# Tuning a minibinder against molybdopterin-guanine dinucleotide biosynthesis protein B

The target, from Cystobacterineae, has the sequence: MRAPPAVSIIGGSGMGKTTLLERLLPALRDQGLRVGVVKHSSDPHPLHREHSDTARFERAEAAFVAFATPAGVQLTVREEPSRALLPLLARFGDTVDLVLVEGWKNGPLPKLEVWREGQGPLLAASRPDVVAIVTDARELPAEAPPEPRRFGLEEVQGLAMFIARLARERTHVD

The starting binder, 80 residues long, is: MRKKTVRFQQDLEVNGKVYPVDIEVTAWVDPANPDPASYEMEATLYAETDSETESMDLILPLYIMAFKAMDAVRQEIANE

Predicted starting complex, target first:
């Protein structure tokens, strides 16, 4: 099995990463992508099963929800009635088109940074693997590199198209 | 709706290493509708690992395993 393309969503606590993910999932599904979500934590505490109303809505928009730590991984898949066979038949060759990782800022994936003015340092200033910055700011700070694409927090469809293009380009190797 | 939960462990091999995977499959079955395709199902799979990279590497293998586990449990319930 070949690993699907993946992107890390990074940013400090309170920058809105989870909210952006929740809005991106339906937009990416509308692009025809089957998207997995990983919530990454570097905290080695034991994993717990999540059943909150928020988690249930996230699972409805994602092919799976996983929690990954240095000590282990938990993965949950929910299937609704009347669709049990269609996902299996549609996925014999490929199971997931794209993975979005909340966190894992020191991991190997290309990064999408959520940054809010006045809430903390811009990580892209010191991280060459940031390919896009999602922000409420009118202007980025002077230390911002020029290479990352910039999106407003409300530009969810444009961001989804950008991510979808990244996923397709990574499958055209060679 | 009747809730049925099946718990079991299966081995998963990735990159030459074998992981015991704890599997819990829940099905919600309407007693008035016996069609197995009508079951609402959820699988939760858990494996211990030794690093963040190892945990990330297991996600897609676990996802595939989840569908196989749900399908097996669907058939088990349907044959009761």
């Amino acid at each position: 099995m070949r690993a699907p393309p993946a992107v890390s969503i990074i940013g400090g606590s309170g920058m809105g990463k989870t909210t952006l993910l929740e809005r991106l999932l339906p937009a990416l599904r509308d692009q025809g992508l089957r998207v997995g979500v990983v919530k990454h934590s570097s905290d080695p505490h034991p994993l717990h099963r999540e059943h909150s109303d928020t988690a249930r809505f996230e699972r409805a928009e994602a092919a799976f929800v996983a929690f990954a730590t240095p000590a282990g991984v938990q993965l949950t898949v929910r299937e609704e009635p009347s669709r049990a066979l269609l996902p299996l038949l549609a996925r014999f060759g490929d199971t997931v088109d794209l993975v979005l990782v909340e966190g894992w800022k020191n991991g190997p994936l290309p990064k999408l940074e959520v940054w809010r003015e006045g809430q903390g340092p811009l990580l892209a200033a010191s991280r060459p693997d940031v390919v896009a910055i999602v922000t409420d700011a009118r202007e980025l700070p002077a230390e911002a590199p020029p290479e990352p694409r910039r999106f407003g927090l409300e530009e969810v469809q444009g961001l989804a198209m950008f991510i979808a293009r990244l996923a397709r380009e990574r499958t055209h190797v060679d | 709706m009747r809730k049925k939960t099946v718990r079991f462990q299966q081995d998963l091999e990735v990159n030459g290493k074998v992981y015991p995977v704890d599997i819990e499959v829940t099905a919600w079955v309407d007693p008035a509708n016996p069609d197995p395709a009508s079951y609402e199902m959820e699988a939760t799979l858990y494996a211990e690992t030794d690093s963040e990279t190892e945990s990330m590497d297991l996600i897609l293998p676990l996802y595939i395993m989840a569908f196989k586990a749900m399908d097996a449990v669907r058939q088990e319930i349907a044959n009761e």

The site is an exposed edge of the target's β-sheet and the face beside it. The binder's third strand pairs with that edge through backbone hydrogen bonds to target V73, L75, V77 and E79. A short loop then leads into the binder's helix, which lies across target residues including V38, F64 and V77.

All structures and outcomes here are computational predictions, not measurements. Each design makes one change to the best binder so far, called the reference.

## T49I

Replacing the binder's loop residue T49 with isoleucine is predicted to be neutral. Threonine hydrogen-bonds to the backbone of target G72. Isoleucine gives that up but packs against target P70, G72 and V73, keeping the main-chain bond to A71. Binder S51 and S55 also lose hydrogen bonds, so added packing may simply offset lost polar contacts. The reference keeps T49.

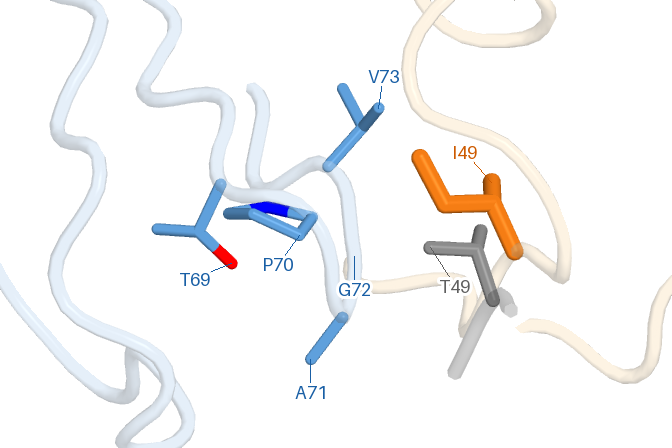
T49I beside target P70, A71, G72 and V73, with the old side chain in gray, the new one in orange and target residues in blue. Here and below, any dashes link polar atoms that lie close in one sampled model; the description keeps to bonds found in a majority of the models.

## S51G

S51G, in the same binder loop, is predicted to be tolerated but brings no gain. Serine and glycine make the same backbone hydrogen bond to target P70, a contact that needs no side chain. S51 stays.

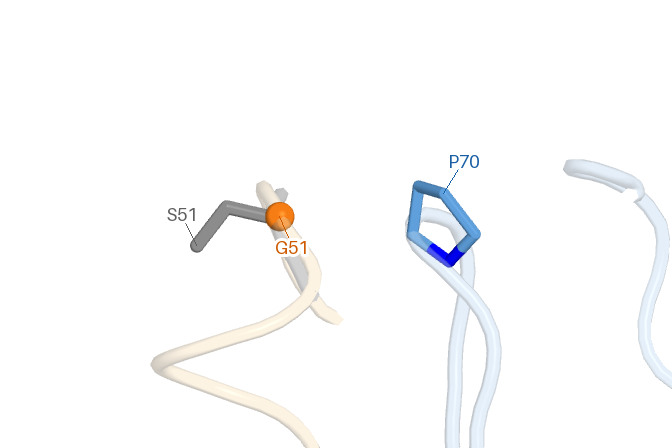
S51G next to target P70.

## T49L

Leucine at binder position 49 is predicted to leave binding about the same. It retains the backbone bond to target A71 and the packing on G72, while losing threonine's hydrogen bond to G72. With three side chains performing alike, this position seems to contribute mainly through its backbone. The reference is unchanged.

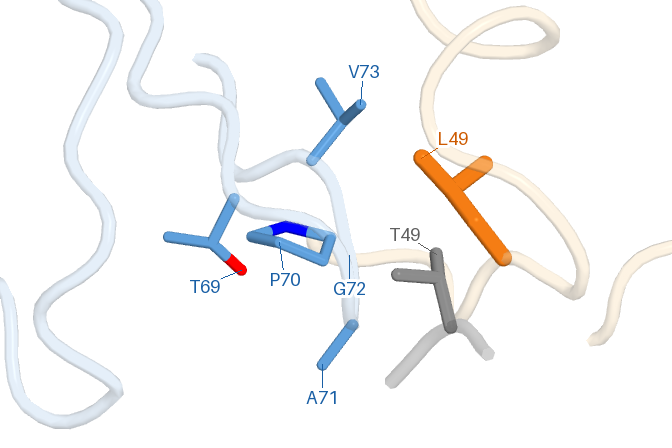
T49L alongside target residues T69 to V73.

## I64K

I64K, on the binder's helix, is predicted to strengthen binding greatly. Isoleucine packs against target M1, whereas lysine only grazes target D94. A positive charge near that aspartate plausibly helps, and lysine suits a partly exposed position, though so light a contact does not fully explain the gain. This design becomes the reference.

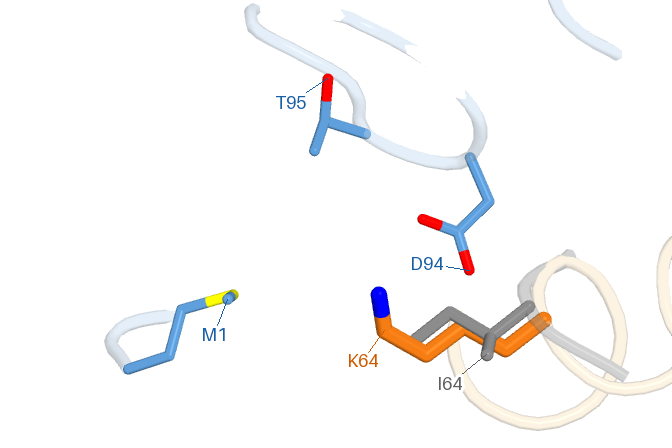
I64K with target M1, D94 and T95.

## Y63E

Changing the neighboring Y63 to glutamate is predicted to be severely damaging. In the reference, the tyrosine rests against target A63, F64, L75, V77, D94 and V96, a mostly nonpolar patch. With glutamate, the binder can no longer be placed reliably on the target. Losing the ring and putting a charge in its place is the likely cause, and Y63 is retained.

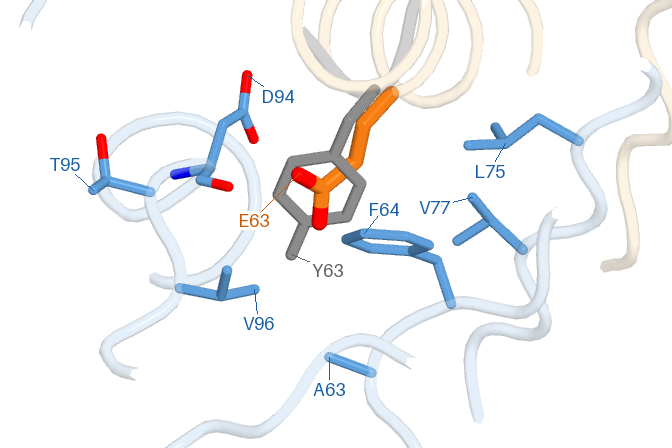
Y63E amid target A63, F64, L75, V77, D94 and V96.

## M56L

The conservative-looking change M56L is predicted to weaken binding sharply. Methionine reaches from the binder's helix to target V38, H40, V101 and W104, while the leucine design yields no trustworthy complex. Both residues are hydrophobic, so shape probably matters: leucine is shorter and branched, and may not fit where a flexible chain does. M56 remains.

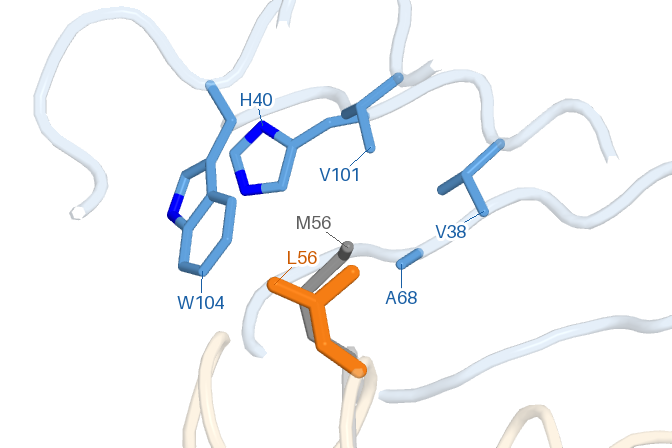
M56L near target V38, H40, V101 and W104.

## L62K

Lysine in place of binder L62 is predicted to be highly deleterious. The leucine covers target V73 and L75, on the very strand the binder pairs with, and the lysine design has no dependable binding mode. A charged group is presumably too costly against these nonpolar side chains. The reference keeps its leucine.

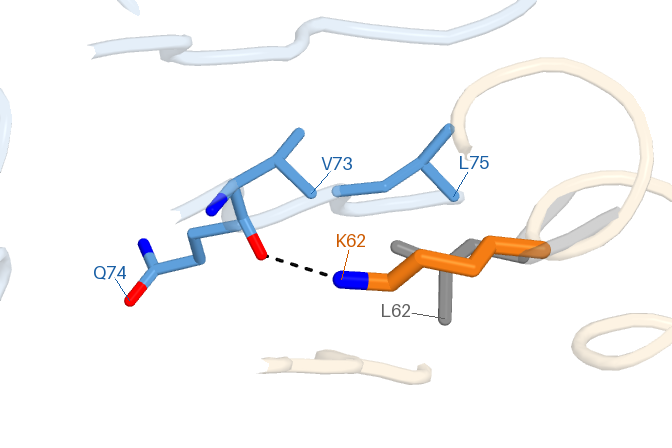
L62K facing target V73, Q74 and L75.

## L60A

Trimming binder L60 to alanine is predicted to impair binding substantially. Leucine touches target A3 and P4, near the N-terminus, but alanine makes no consistent contact and appears too short to reach. A salt bridge between binder E24 and target R49 disappears as well. The change is dropped.

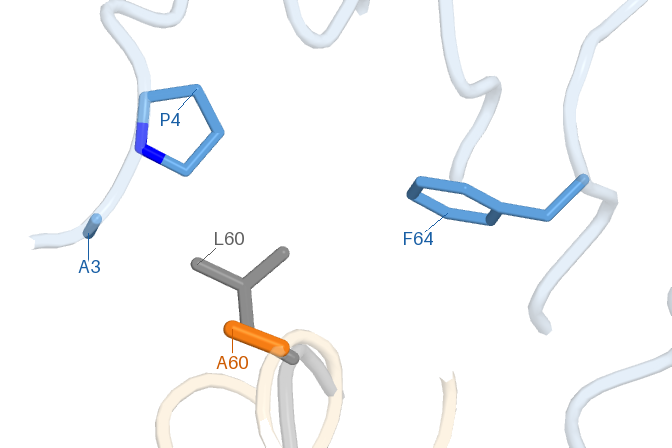
L60A with target A3, P4 and F64.

## Y63R

Y63R is predicted to be very damaging. The binder's tyrosine lies against the patch around target F64, V77 and V96, and with arginine the model finds no convincing placement. Since both charges fare badly here, the patch seems to favor a broad, uncharged ring. Y63 stays in place.

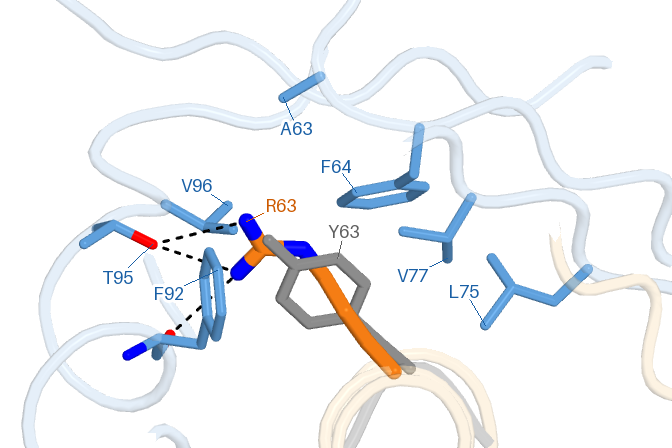
Y63R among target A63, F64, L75, V77 and V96.

## L60D

Aspartate at binder position 60 is predicted to weaken binding severely. The reference's leucine packs on target A3 and P4, whereas this design cannot be positioned with confidence. Aspartate may be too short to replace that packing, and it holds its charge close to the helix, where water may have less access. L60 is kept.

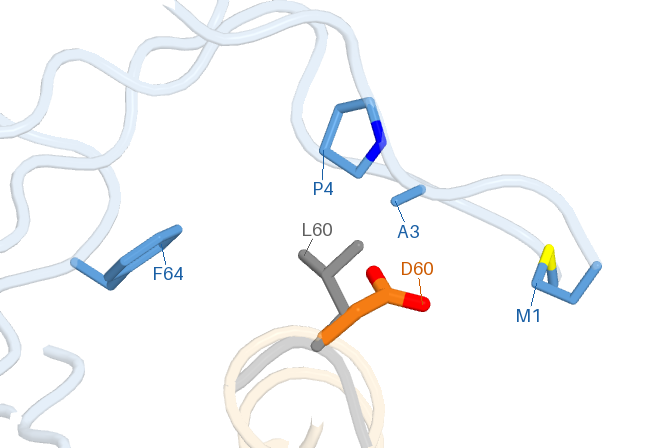
L60D near target M1, A3, P4 and F64.

## S55V

S55V, early in the binder's helix, is predicted to be beneficial. Serine hydrogen-bonds to the backbone of target T69 and G72; valine instead packs against target A68 and V73. Binder T49 and S51 each lose a hydrogen bond, and binder M56 shifts from target V38 toward A6. Covering this small nonpolar surface appears to be worth more than the lost bonds. The design becomes the new reference, carrying I64K and S55V.

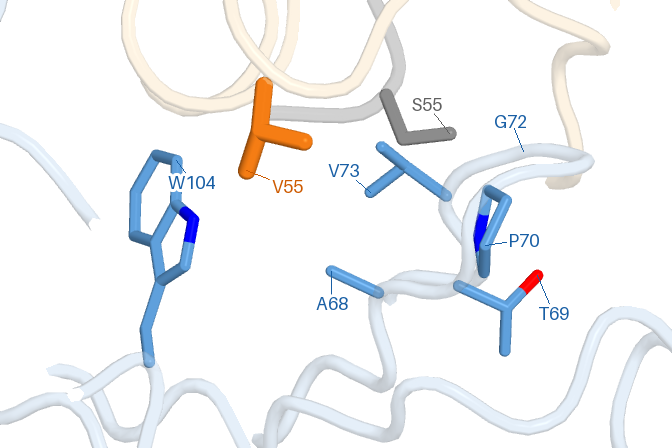
S55V beside target A68, T69, G72 and V73.

## L60E

L60E is predicted to be neutral. In the current reference, binder L60 packs on target M1 and V96. Glutamate only brushes target R2, P4, T95 and V96, and binder K64 loses a hydrogen bond to the backbone of target D94. Being longer than aspartate, glutamate may fill some of leucine's space while carrying its charge toward water and target R2, although aspartate was tried on an earlier reference. With nothing gained, leucine stays.

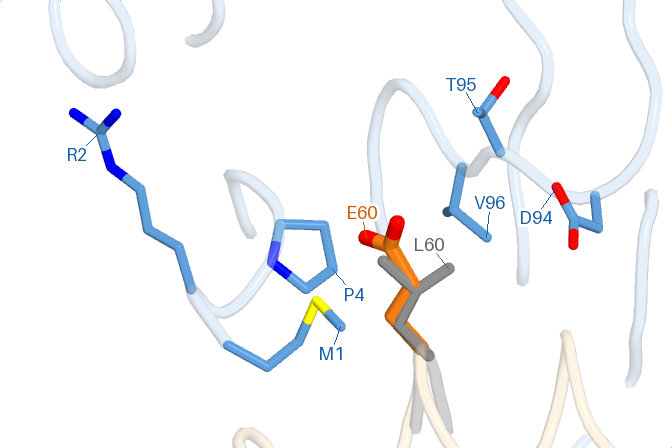
L60E with target M1, R2, P4, T95 and V96.

## L60F

Phenylalanine at the same position is predicted to be strongly deleterious. The ring packs on target T95 and V96 but lacks leucine's contact with M1. Binder K64 again loses its bond to target D94, yet that also happens with glutamate, so it cannot alone account for the drop. The ring may be too bulky, which would make size more important here than hydrophobicity. The reference is unchanged.

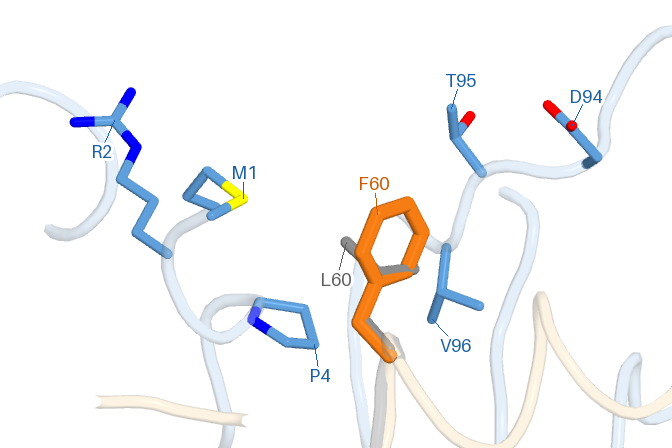
L60F with target M1, P4, D94, T95 and V96.

## M56V

M56V is predicted to impair binding heavily. Binder M56 now reaches target A6, V99 and W104, and with valine no reliable complex emerges. Like leucine, valine is shorter and branched, supporting the idea that this pocket needs methionine's reach and flexibility. M56 is retained.

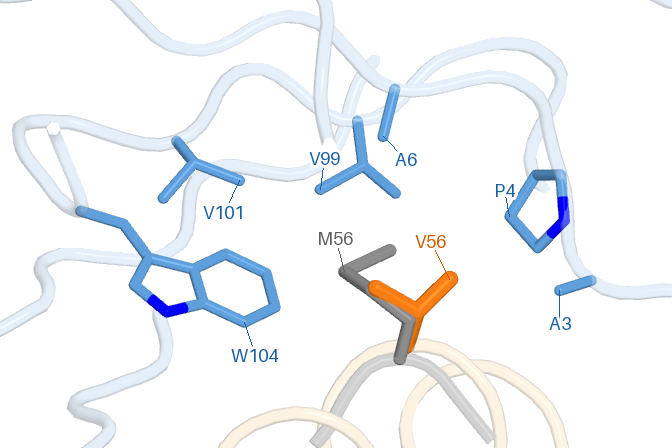
M56V near target A6, V99, V101 and W104.

## A27G

A27G, in the binder's second strand, is predicted to be advantageous. Neither alanine nor glycine makes lasting contact with the target, and the only difference noted is that binder E40 stops packing against target E80. The contacts do not explain the gain, which may come from a subtle adjustment of the binder's fold. The change is carried forward.

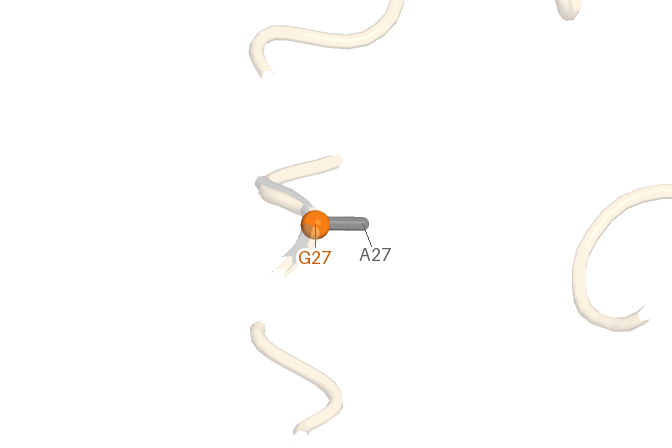
A27G, with no target residue close enough to be drawn.

## The resulting binder

The best design combines A27G, S55V and I64K: MRKKTVRFQQDLEVNGKVYPVDIEVTGWVDPANPDPASYEMEATLYAETDSETEVMDLILPLYKMAFKAMDAVRQEIANE

It is predicted to bind far better than the starting binder, with a confidently modelled interface in which binder K64 forms a salt bridge with target D94.

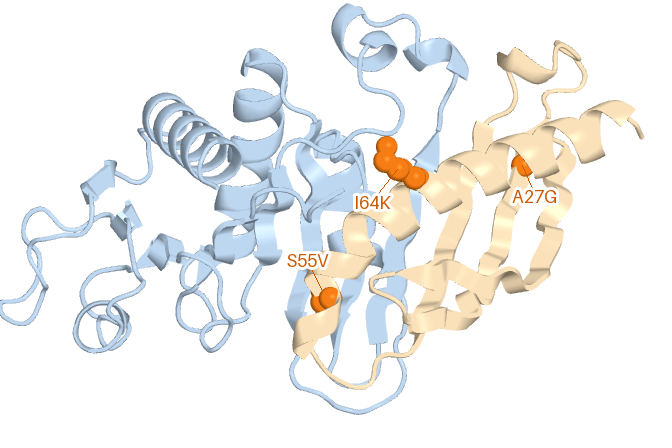
The whole final complex, with the target in pale blue, the binder in pale orange and side chains that differ from the start as orange spheres.

## What this target wants

The predictions favor a binder that pairs a strand with the target's edge from V73 to E79 and covers the adjoining nonpolar face with a helix. On that helix, they favor methionine at 56 reaching toward target W104, leucine at 62 over target V73 and L75, and tyrosine at 63 against target F64 and V96. Valine at 55 suits target A68 and V73, and lysine at 64 complements target D94.

Binder position 60 prefers a medium-length side chain, either leucine or glutamate. Loop positions 49 and 51 accept the changes tried, and glycine at 27 is favored for unclear reasons. The predictions argue against charges at 62 and 63, shorter branched residues at 56, and alanine, aspartate or phenylalanine at 60.